# A nanobody against the transcriptional regulator MraZ

The surface that this nanobody covered on bacterial MraZ was mostly helical. Leucine and phenylalanine side chains from the middle of the chain and from the C-terminal helix made it largely hydrophobic, while a short strand, adjoining loops and several charged residues completed the site.

Target sequence: MFTGKYIHSVDEKNRIIIPSKFRDGLSQGAYITLGLDQCLTIYPLDEWNKFIEKTLQLNTNLADVRKFIRTISSNAVECSFDKQGRVSLPLELMEIANIKGECVIIGNLDTIEIWSKQRWEDYSSDPSATFEELAEKLAK

Starting nanobody: EVQLVESGGGLVQAGESLRLSCAASGSDEIFFLMGWYRQPPGKQREGVAAISIFGDTVYAESVKGRFAISKANAKNTVYLQMNSLRPEDTAVYYCKVSFLGRSYWGQGTQVTVSS

This is the structural model for those sequences.
Amino acid sequence: MFTGKYIHSVDEKNRIIIPSKFRDGLSQGAYITLGLDQCLTIYPLDEWNKFIEKTLQLNTNLADVRKFIRTISSNAVECSFDKQGRVSLPLELMEIANIKGECVIIGNLDTIEIWSKQRWEDYSSDPSATFEELAEKLAK
Amino acid sequence: EVQLVESGGGLVQAGESLRLSCAASGSDEIFFLMGWYRQPPGKQREGVAAISIFGDTVYAESVKGRFAISKANAKNTVYLQMNSLRPEDTAVYYCKVSFLGRSYWGQGTQVTVSS
Repeated sequence: MFTGKYIHSVDEKNRIIIPSKFRDGLSQGAYITLGLDQCLTIYPLDEWNKFIEKTLQLNTNLADVRKFIRTISSNAVECSFDKQGRVSLPLELMEIANIKGECVIIGNLDTIEIWSKQRWEDYSSDPSATFEELAEKLAK
Repeated sequence: EVQLVESGGGLVQAGESLRLSCAASGSDEIFFLMGWYRQPPGKQREGVAAISIFGDTVYAESVKGRFAISKANAKNTVYLQMNSLRPEDTAVYYCKVSFLGRSYWGQGTQVTVSS
């Protein structure tokens, strides 16, 4: 279970420190992918497997399921941690999530999110942010 | 490039119903989350209802029991059935669809509920 908010910067090699408090929960492996709208999401391996199993049970046609799985899989990267507990962020994901410089790293119970500081400030100040949080739970 | 087209807005009297629709075109993506938001006159935009790719829904407290969101995946279309309309439901209604790392907004459709 991940909780808390931390601020770290991405370094010149596109790496960011994962808070030490979160590292035990990632010891069995982890995947990083795009979040729904605006951030990167790190899934522990067991949570990643649960998410994949849920998507395989979608009640839609096979072509749509195949396309959805292909899109998710092509945007997901297995996390690689160095000795200091930094994770390398794929450039394509960084560009889509506008990740540069200062980031906000938050525990979201089952997952970890990495936000650009500007997008986090925009999200947190949005009067509909509570609704957005409830809506995002529907897609986990 | 994704484009969203809302329709179904208009002027109605309190107690009547409207059905909004929002069709996504220009993409073969399957949207992860679809929803409706509204901006009442002189106020900030607020969430109304959302539906996920898994079919689960959430509603703003002010519309629970009166509004129903649904989707037609084959048409990339989301609907909002608005029943028992009240003057405070008057707003520009926007649809929003979300994919991984991206979201798209419609141009909005006016709903006006007279007393």

All structures and outcomes below came from computer modelling, and none was tested in the laboratory. Residues are numbered sequentially along each chain, without an antibody numbering scheme.

In the starting model, the binder's CDR1 lay against target L36, D64, K67, F68 and A135. CDR2 reached from target K54, T55 and L58 to the C-terminal helix, and CDR3 met the strand at target L34 and G35. Binder Y37 and K96 both engaged target E132. Each step altered the parent, meaning the best design so far, and was judged against it.

## CDR3 at the edge of the site

The first replacement evaluated was S103P, and the resulting nanobody was predicted to bind about as tightly as the parent. Binder S103 only grazed target D37, and proline did the same. Losing the hydroxyl and restricting the backbone apparently mattered little at this peripheral position. The parent was kept.

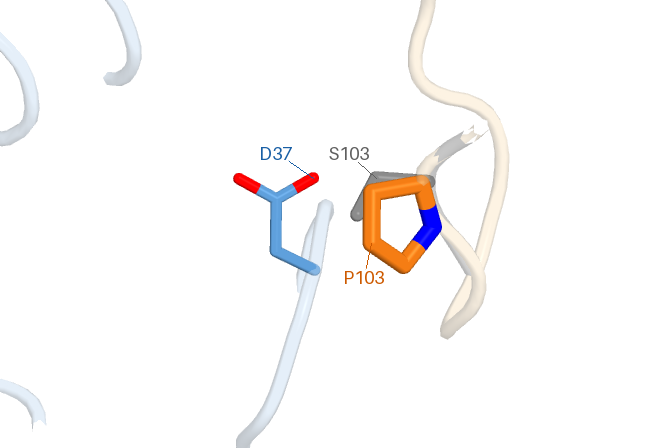
S103P beside target D37, with the old side chain in gray, the new one in orange and target residues in blue. The close-ups each come from a single predicted structure, whose polar contacts are dashed; some don't hold up in repeat predictions, and the text doesn't count them.

In terms of predicted binding, F99W made the nanobody inferior to the parent. Binder F99 had made only glancing contact with target G35 and L36, yet with tryptophan the model could not place the binder reliably. Those light contacts did not explain the loss, although the larger indole may have been hard to accommodate. Phenylalanine stayed.

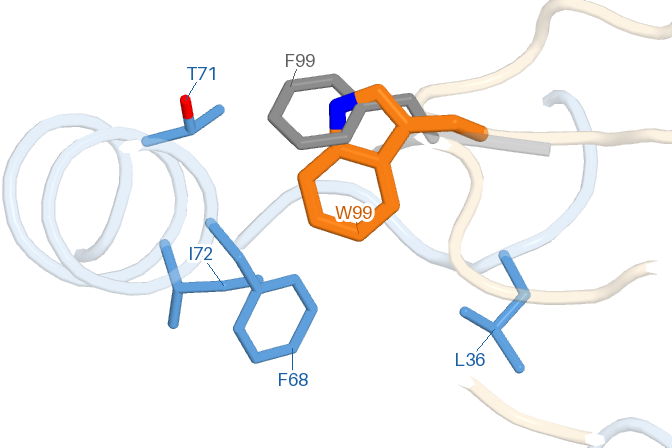
F99W with target L36, F68, T71 and I72.

## Position 33 in CDR1 and the CDR3 rim

For mutant L33G, computed binding was greatly diminished. Binder L33 had rested on target A135 in the C-terminal helix, and the variant had no dependable docking position. Glycine removes the whole side chain and loosens the backbone, so it may have cost both the contact and local support for the loop. The replacement was discarded.

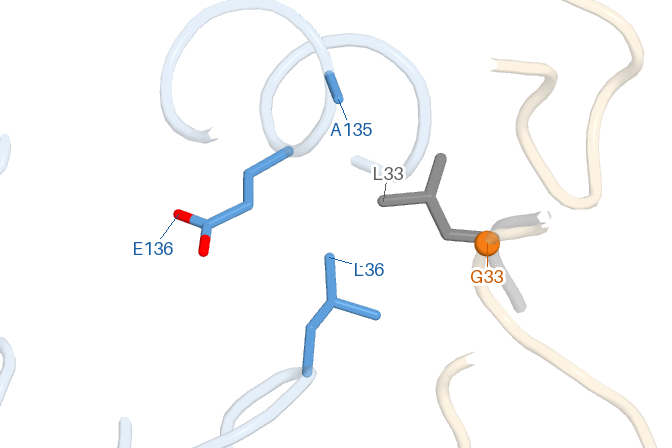
L33G laid onto the parent's pose, with target L36, A135 and E136.

Carrying L33F/S103G, the nanobody was predicted to be a much weaker binder than the parent. Where binder L33 had met target A135 and binder S103 had brushed target D37, no trustworthy arrangement emerged. This step alone could not separate the effects of the two replacements, and neither was kept.

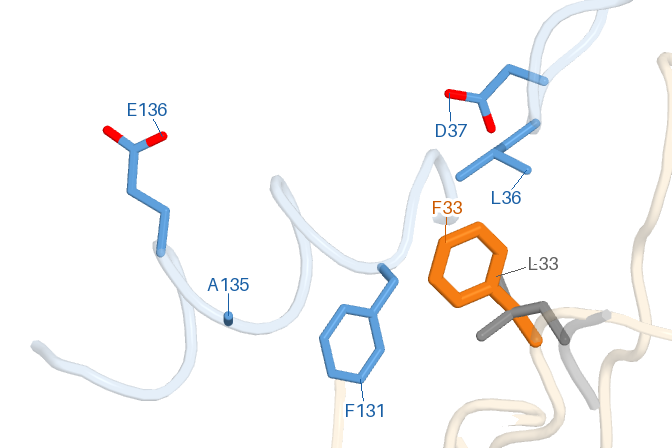
L33F with target L36, D37, F131, A135 and E136.

In the S103G variant, modelled recognition of the target was about equal to that of the parent, which remained in place. Glycine gave up the faint contact with target D37 at no evident cost. This pointed to L33F as the likely cause of the preceding loss. Since both glycine and phenylalanine fared badly, binder position 33 seemed to need a hydrophobic side chain of about leucine's size and shape.

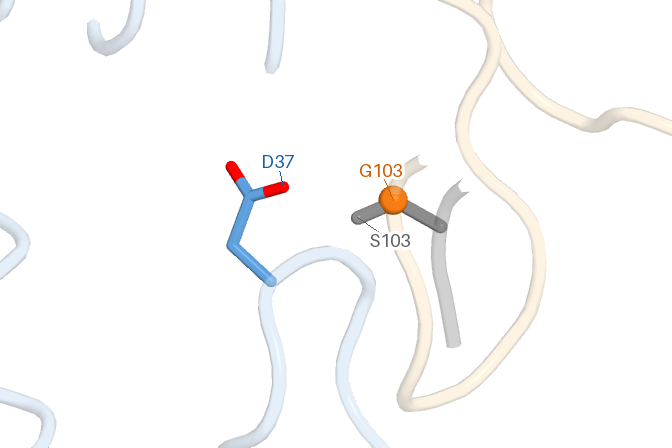
S103G beside target D37.

## CDR1 and CDR2 across the helices

The F32I/Y59M variant was expected to bind more strongly than the parent, and it became the new parent. Binder I32 lay against target L36 and F68, as F32 had, while binder M59, like the tyrosine before it, scarcely reached target F131. An aliphatic side chain could evidently serve this hydrophobic patch in place of a ring. The unchanged partners did not explain the gain, however, and neither replacement could be credited alone.

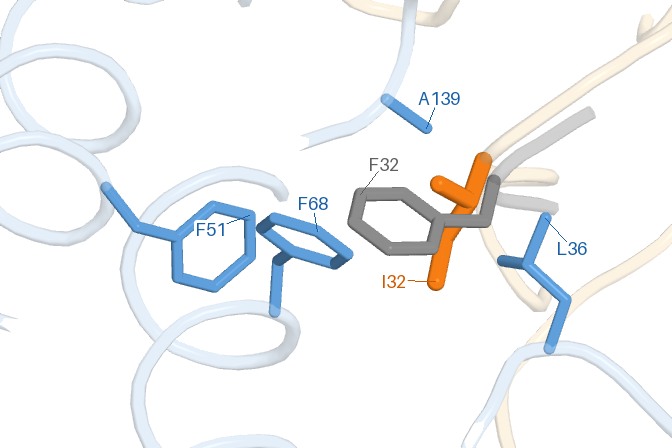
F32I with target L36, F51, F68 and A139.

Evaluated next was D28S/S52V, and the result was a far looser binder than the parent in the prediction. In the parent, binder D28 formed a salt bridge with target K67, and binder S52 hydrogen-bonded to the backbone of target L138 while nestling against L138 and A139. The variant found no convincing pose. Serine lacks the charge for the salt bridge and valine lacks the hydroxyl for the hydrogen bond, so either loss could have been responsible. Both were set aside.

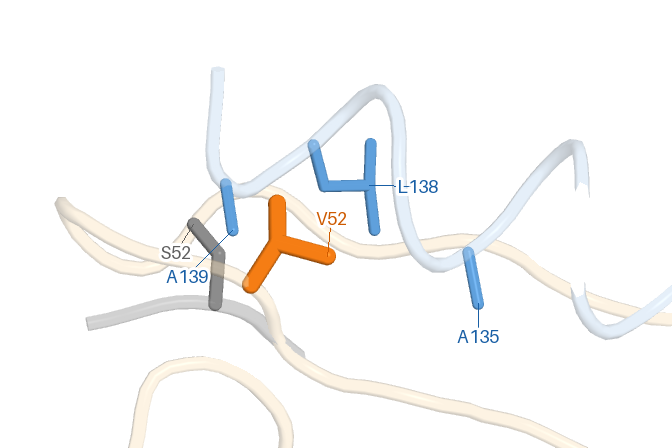
S52V laid onto the parent's pose, with target A135, L138 and A139.

As for predicted binding, T57S made the nanobody superior to the parent, and it was carried forward. Threonine and serine alike lay only at the fringe of target L138, so the contacts offered no explanation. Removing a methyl group while keeping the hydroxyl may have let CDR2 settle more comfortably.

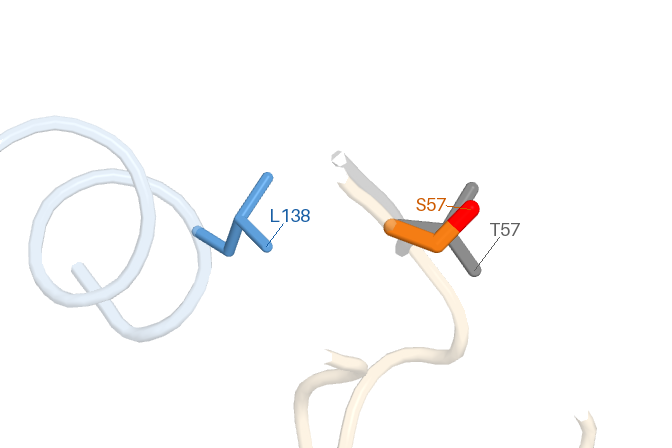
T57S beside target L138.

Mutant E29V showed sharply diminished binding in the model and was dropped. Binder E29 had no persistent contact with the target, yet the valine variant could not be docked with confidence. No lost contact accounted for this. One possibility was that a hydrophobic, β-branched residue disturbed the stretch of CDR1 presenting the neighbouring D28 and I30.

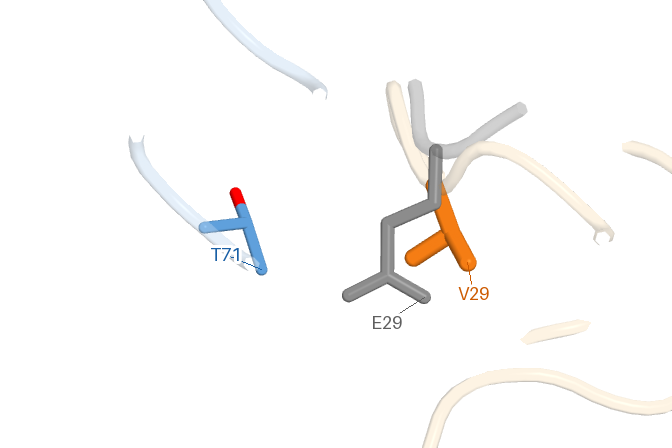
E29V laid onto the parent's pose, with target T71.

With S52Q/V58Y, the nanobody was computed to be a much weaker binder than the parent, which was retained. Binder S52 had supplied the hydrogen bond to the backbone of target L138, and binder V58 had fitted against target F131, L134, A135 and L138. The variant's placement was uncertain. Glutamine can donate a hydrogen bond but reaches much farther than serine, and tyrosine is far bulkier than valine, so either might have crowded the C-terminal helix.

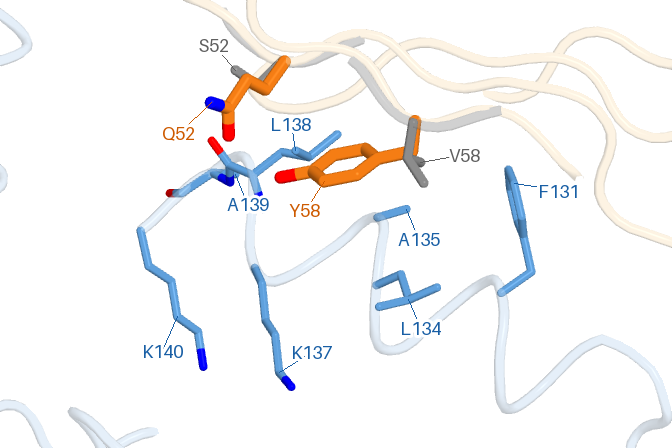
S52Q/V58Y laid onto the parent's pose, with target F131, L134, A135, K137, L138, A139 and K140.

## The hydrophobic patch and its polar borders

In the L100P variant, predicted recognition of the target improved over the parent, and the proline was adopted. Binder L100 had contacted target L34 and I72. Proline kept both and added target L36, while elsewhere binder I32 gained contact with target F51. The compact nonpolar ring probably suited this patch, and its rigidity may have steadied CDR3 next to binder G101, whose backbone hydrogen-bonded to that of target G35.

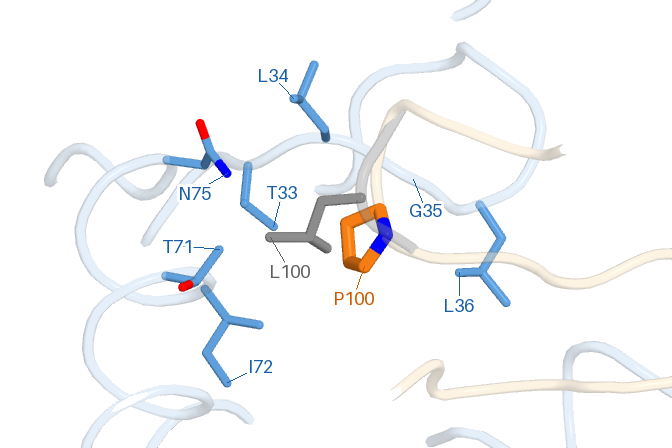
L100P with target T33, L34, G35, L36, T71, I72 and N75.

The S52I/K96R variant was expected to show far weaker binding than the parent and was not kept. In the parent, binder S52 held the backbone of target L138, and binder K96 formed salt bridges with target D37 and E132. The variant yielded no reliable complex. Isoleucine could not supply serine's hydrogen bond, and arginine, though still positive, differs from lysine in reach and shape. Every larger residue tried at binder position 52 had now accompanied a large predicted loss, which suggested a need for serine, but each had come with a second replacement.

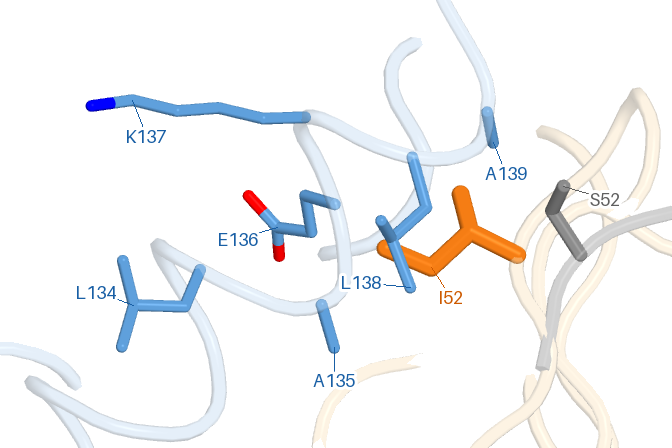
S52I laid onto the parent's pose, with target L134, A135, E136, K137, L138 and A139.

When F54W was evaluated, the resulting nanobody was modelled as a much looser binder than the parent. Binder F54 had sat among target F51, K54, T55, L58 and A139. Tryptophan kept only A139 of these and lay against target V65 and F68 instead. Binder S103 gained a hydrogen bond to target Q38, but binder I32 left target F51, binder L33 left target L36, and binder Y37 lost its hydrogen bond to target E132. The indole seemed too large for the original niche, shifting the wider interface. Phenylalanine was retained.

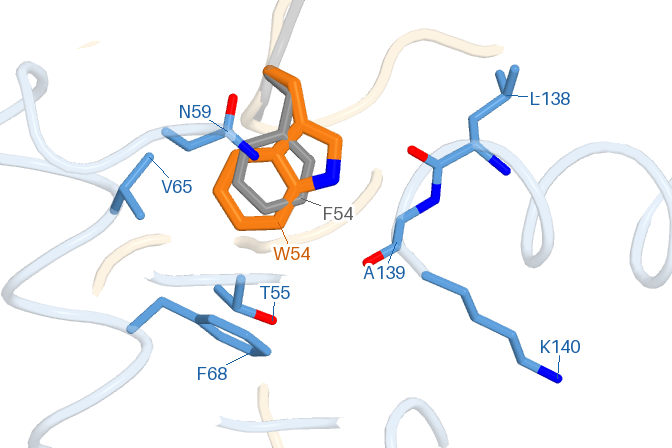
F54W with the parent laid onto the new pose, showing target T55, N59, V65, F68, L138, A139 and K140.

Judged by computed binding, D56H/P100N made the nanobody far inferior to the parent, which stood. Binder D56 had leaned on target L138, and binder P100 on target L34, L36 and I72, whereas the variant had no well-defined pose. A polar amide would plausibly suit that hydrophobic patch less than leucine or proline did, but histidine also changed size and charge beside the helix, and the two effects could not be separated.

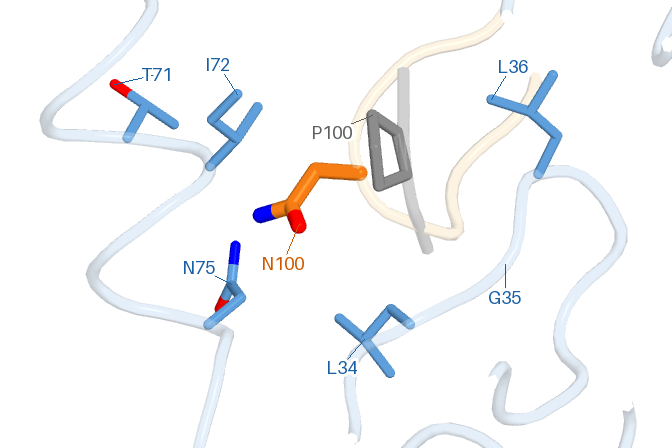
P100N laid onto the parent's pose, with target L34, G35, L36, T71, I72 and N75.

For mutant I30V, predicted binding was strongly diminished, and isoleucine stayed. Binder I30 had rested on target D64. Valine touched both D64 and K67, and binder D28 gained a backbone hydrogen bond to target K67. However, binder F54 lost contact with target T55, binder F99 with target F68, and binder P100 with target L36. Shortening the side chain by one carbon may have tilted the nanobody, trading hydrophobic packing in CDR2 and CDR3 for contacts at the polar rim.

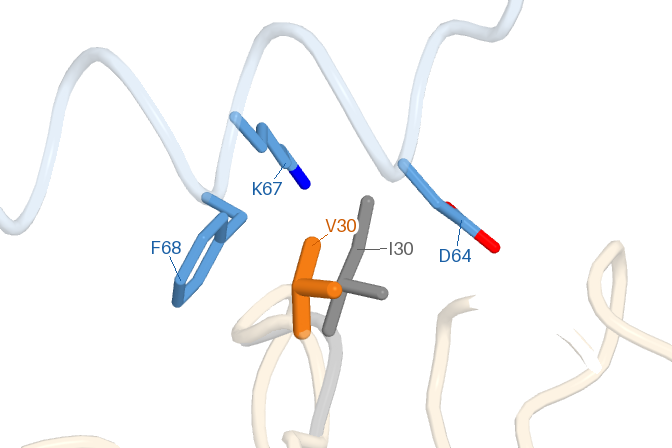
I30V with the parent laid onto the new pose, showing target D64, K67 and F68.

## The interface as a whole

The best design carried F32I/T57S/Y59M/L100P. It was predicted to bind far better than the starting nanobody, with moderate confidence in the modelled interface.

Final nanobody: EVQLVESGGGLVQAGESLRLSCAASGSDEIFILMGWYRQPPGKQREGVAAISIFGDSVMAESVKGRFAISKANAKNTVYLQMNSLRPEDTAVYYCKVSFPGRSYWGQGTQVTVSS

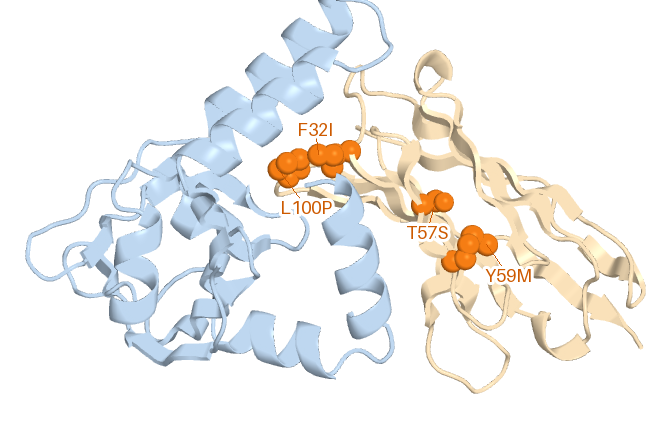
The final complex, with the target in pale blue, the binder in pale orange and side chains that differ from the start as orange spheres.

The predictions favored closely sized hydrophobic side chains over the middle of this site. On the binder, these were isoleucine at 32 against target L36, F51, F68 and A139, leucine at 33 against L36 and A135, phenylalanine at 54 in the niche by T55 and L58, phenylalanine at 99 against F68, T71 and I72, and proline at 100 against L34, L36 and I72. Binder I30 met target D64, binder I53 met L58 and F68, and binder V58 covered the C-terminal helix.

Around this core, the favored design kept precise polar partners: binder D28 for target K67, binder S52 for the backbone of L138, binder K96 for D37 and E132, binder Y37 for E132, and binder G101 for the backbone of G35. None of these was tested alone. Binder position 103 tolerated proline and glycine, and serine was preferred to threonine at 57. The predictions argued against larger aromatic rings at binder positions 33, 54 and 99, shorter side chains at 30 and 33, and valine at 29. With less certainty, they also argued against bulk at 52 and 58 and a polar residue at 100.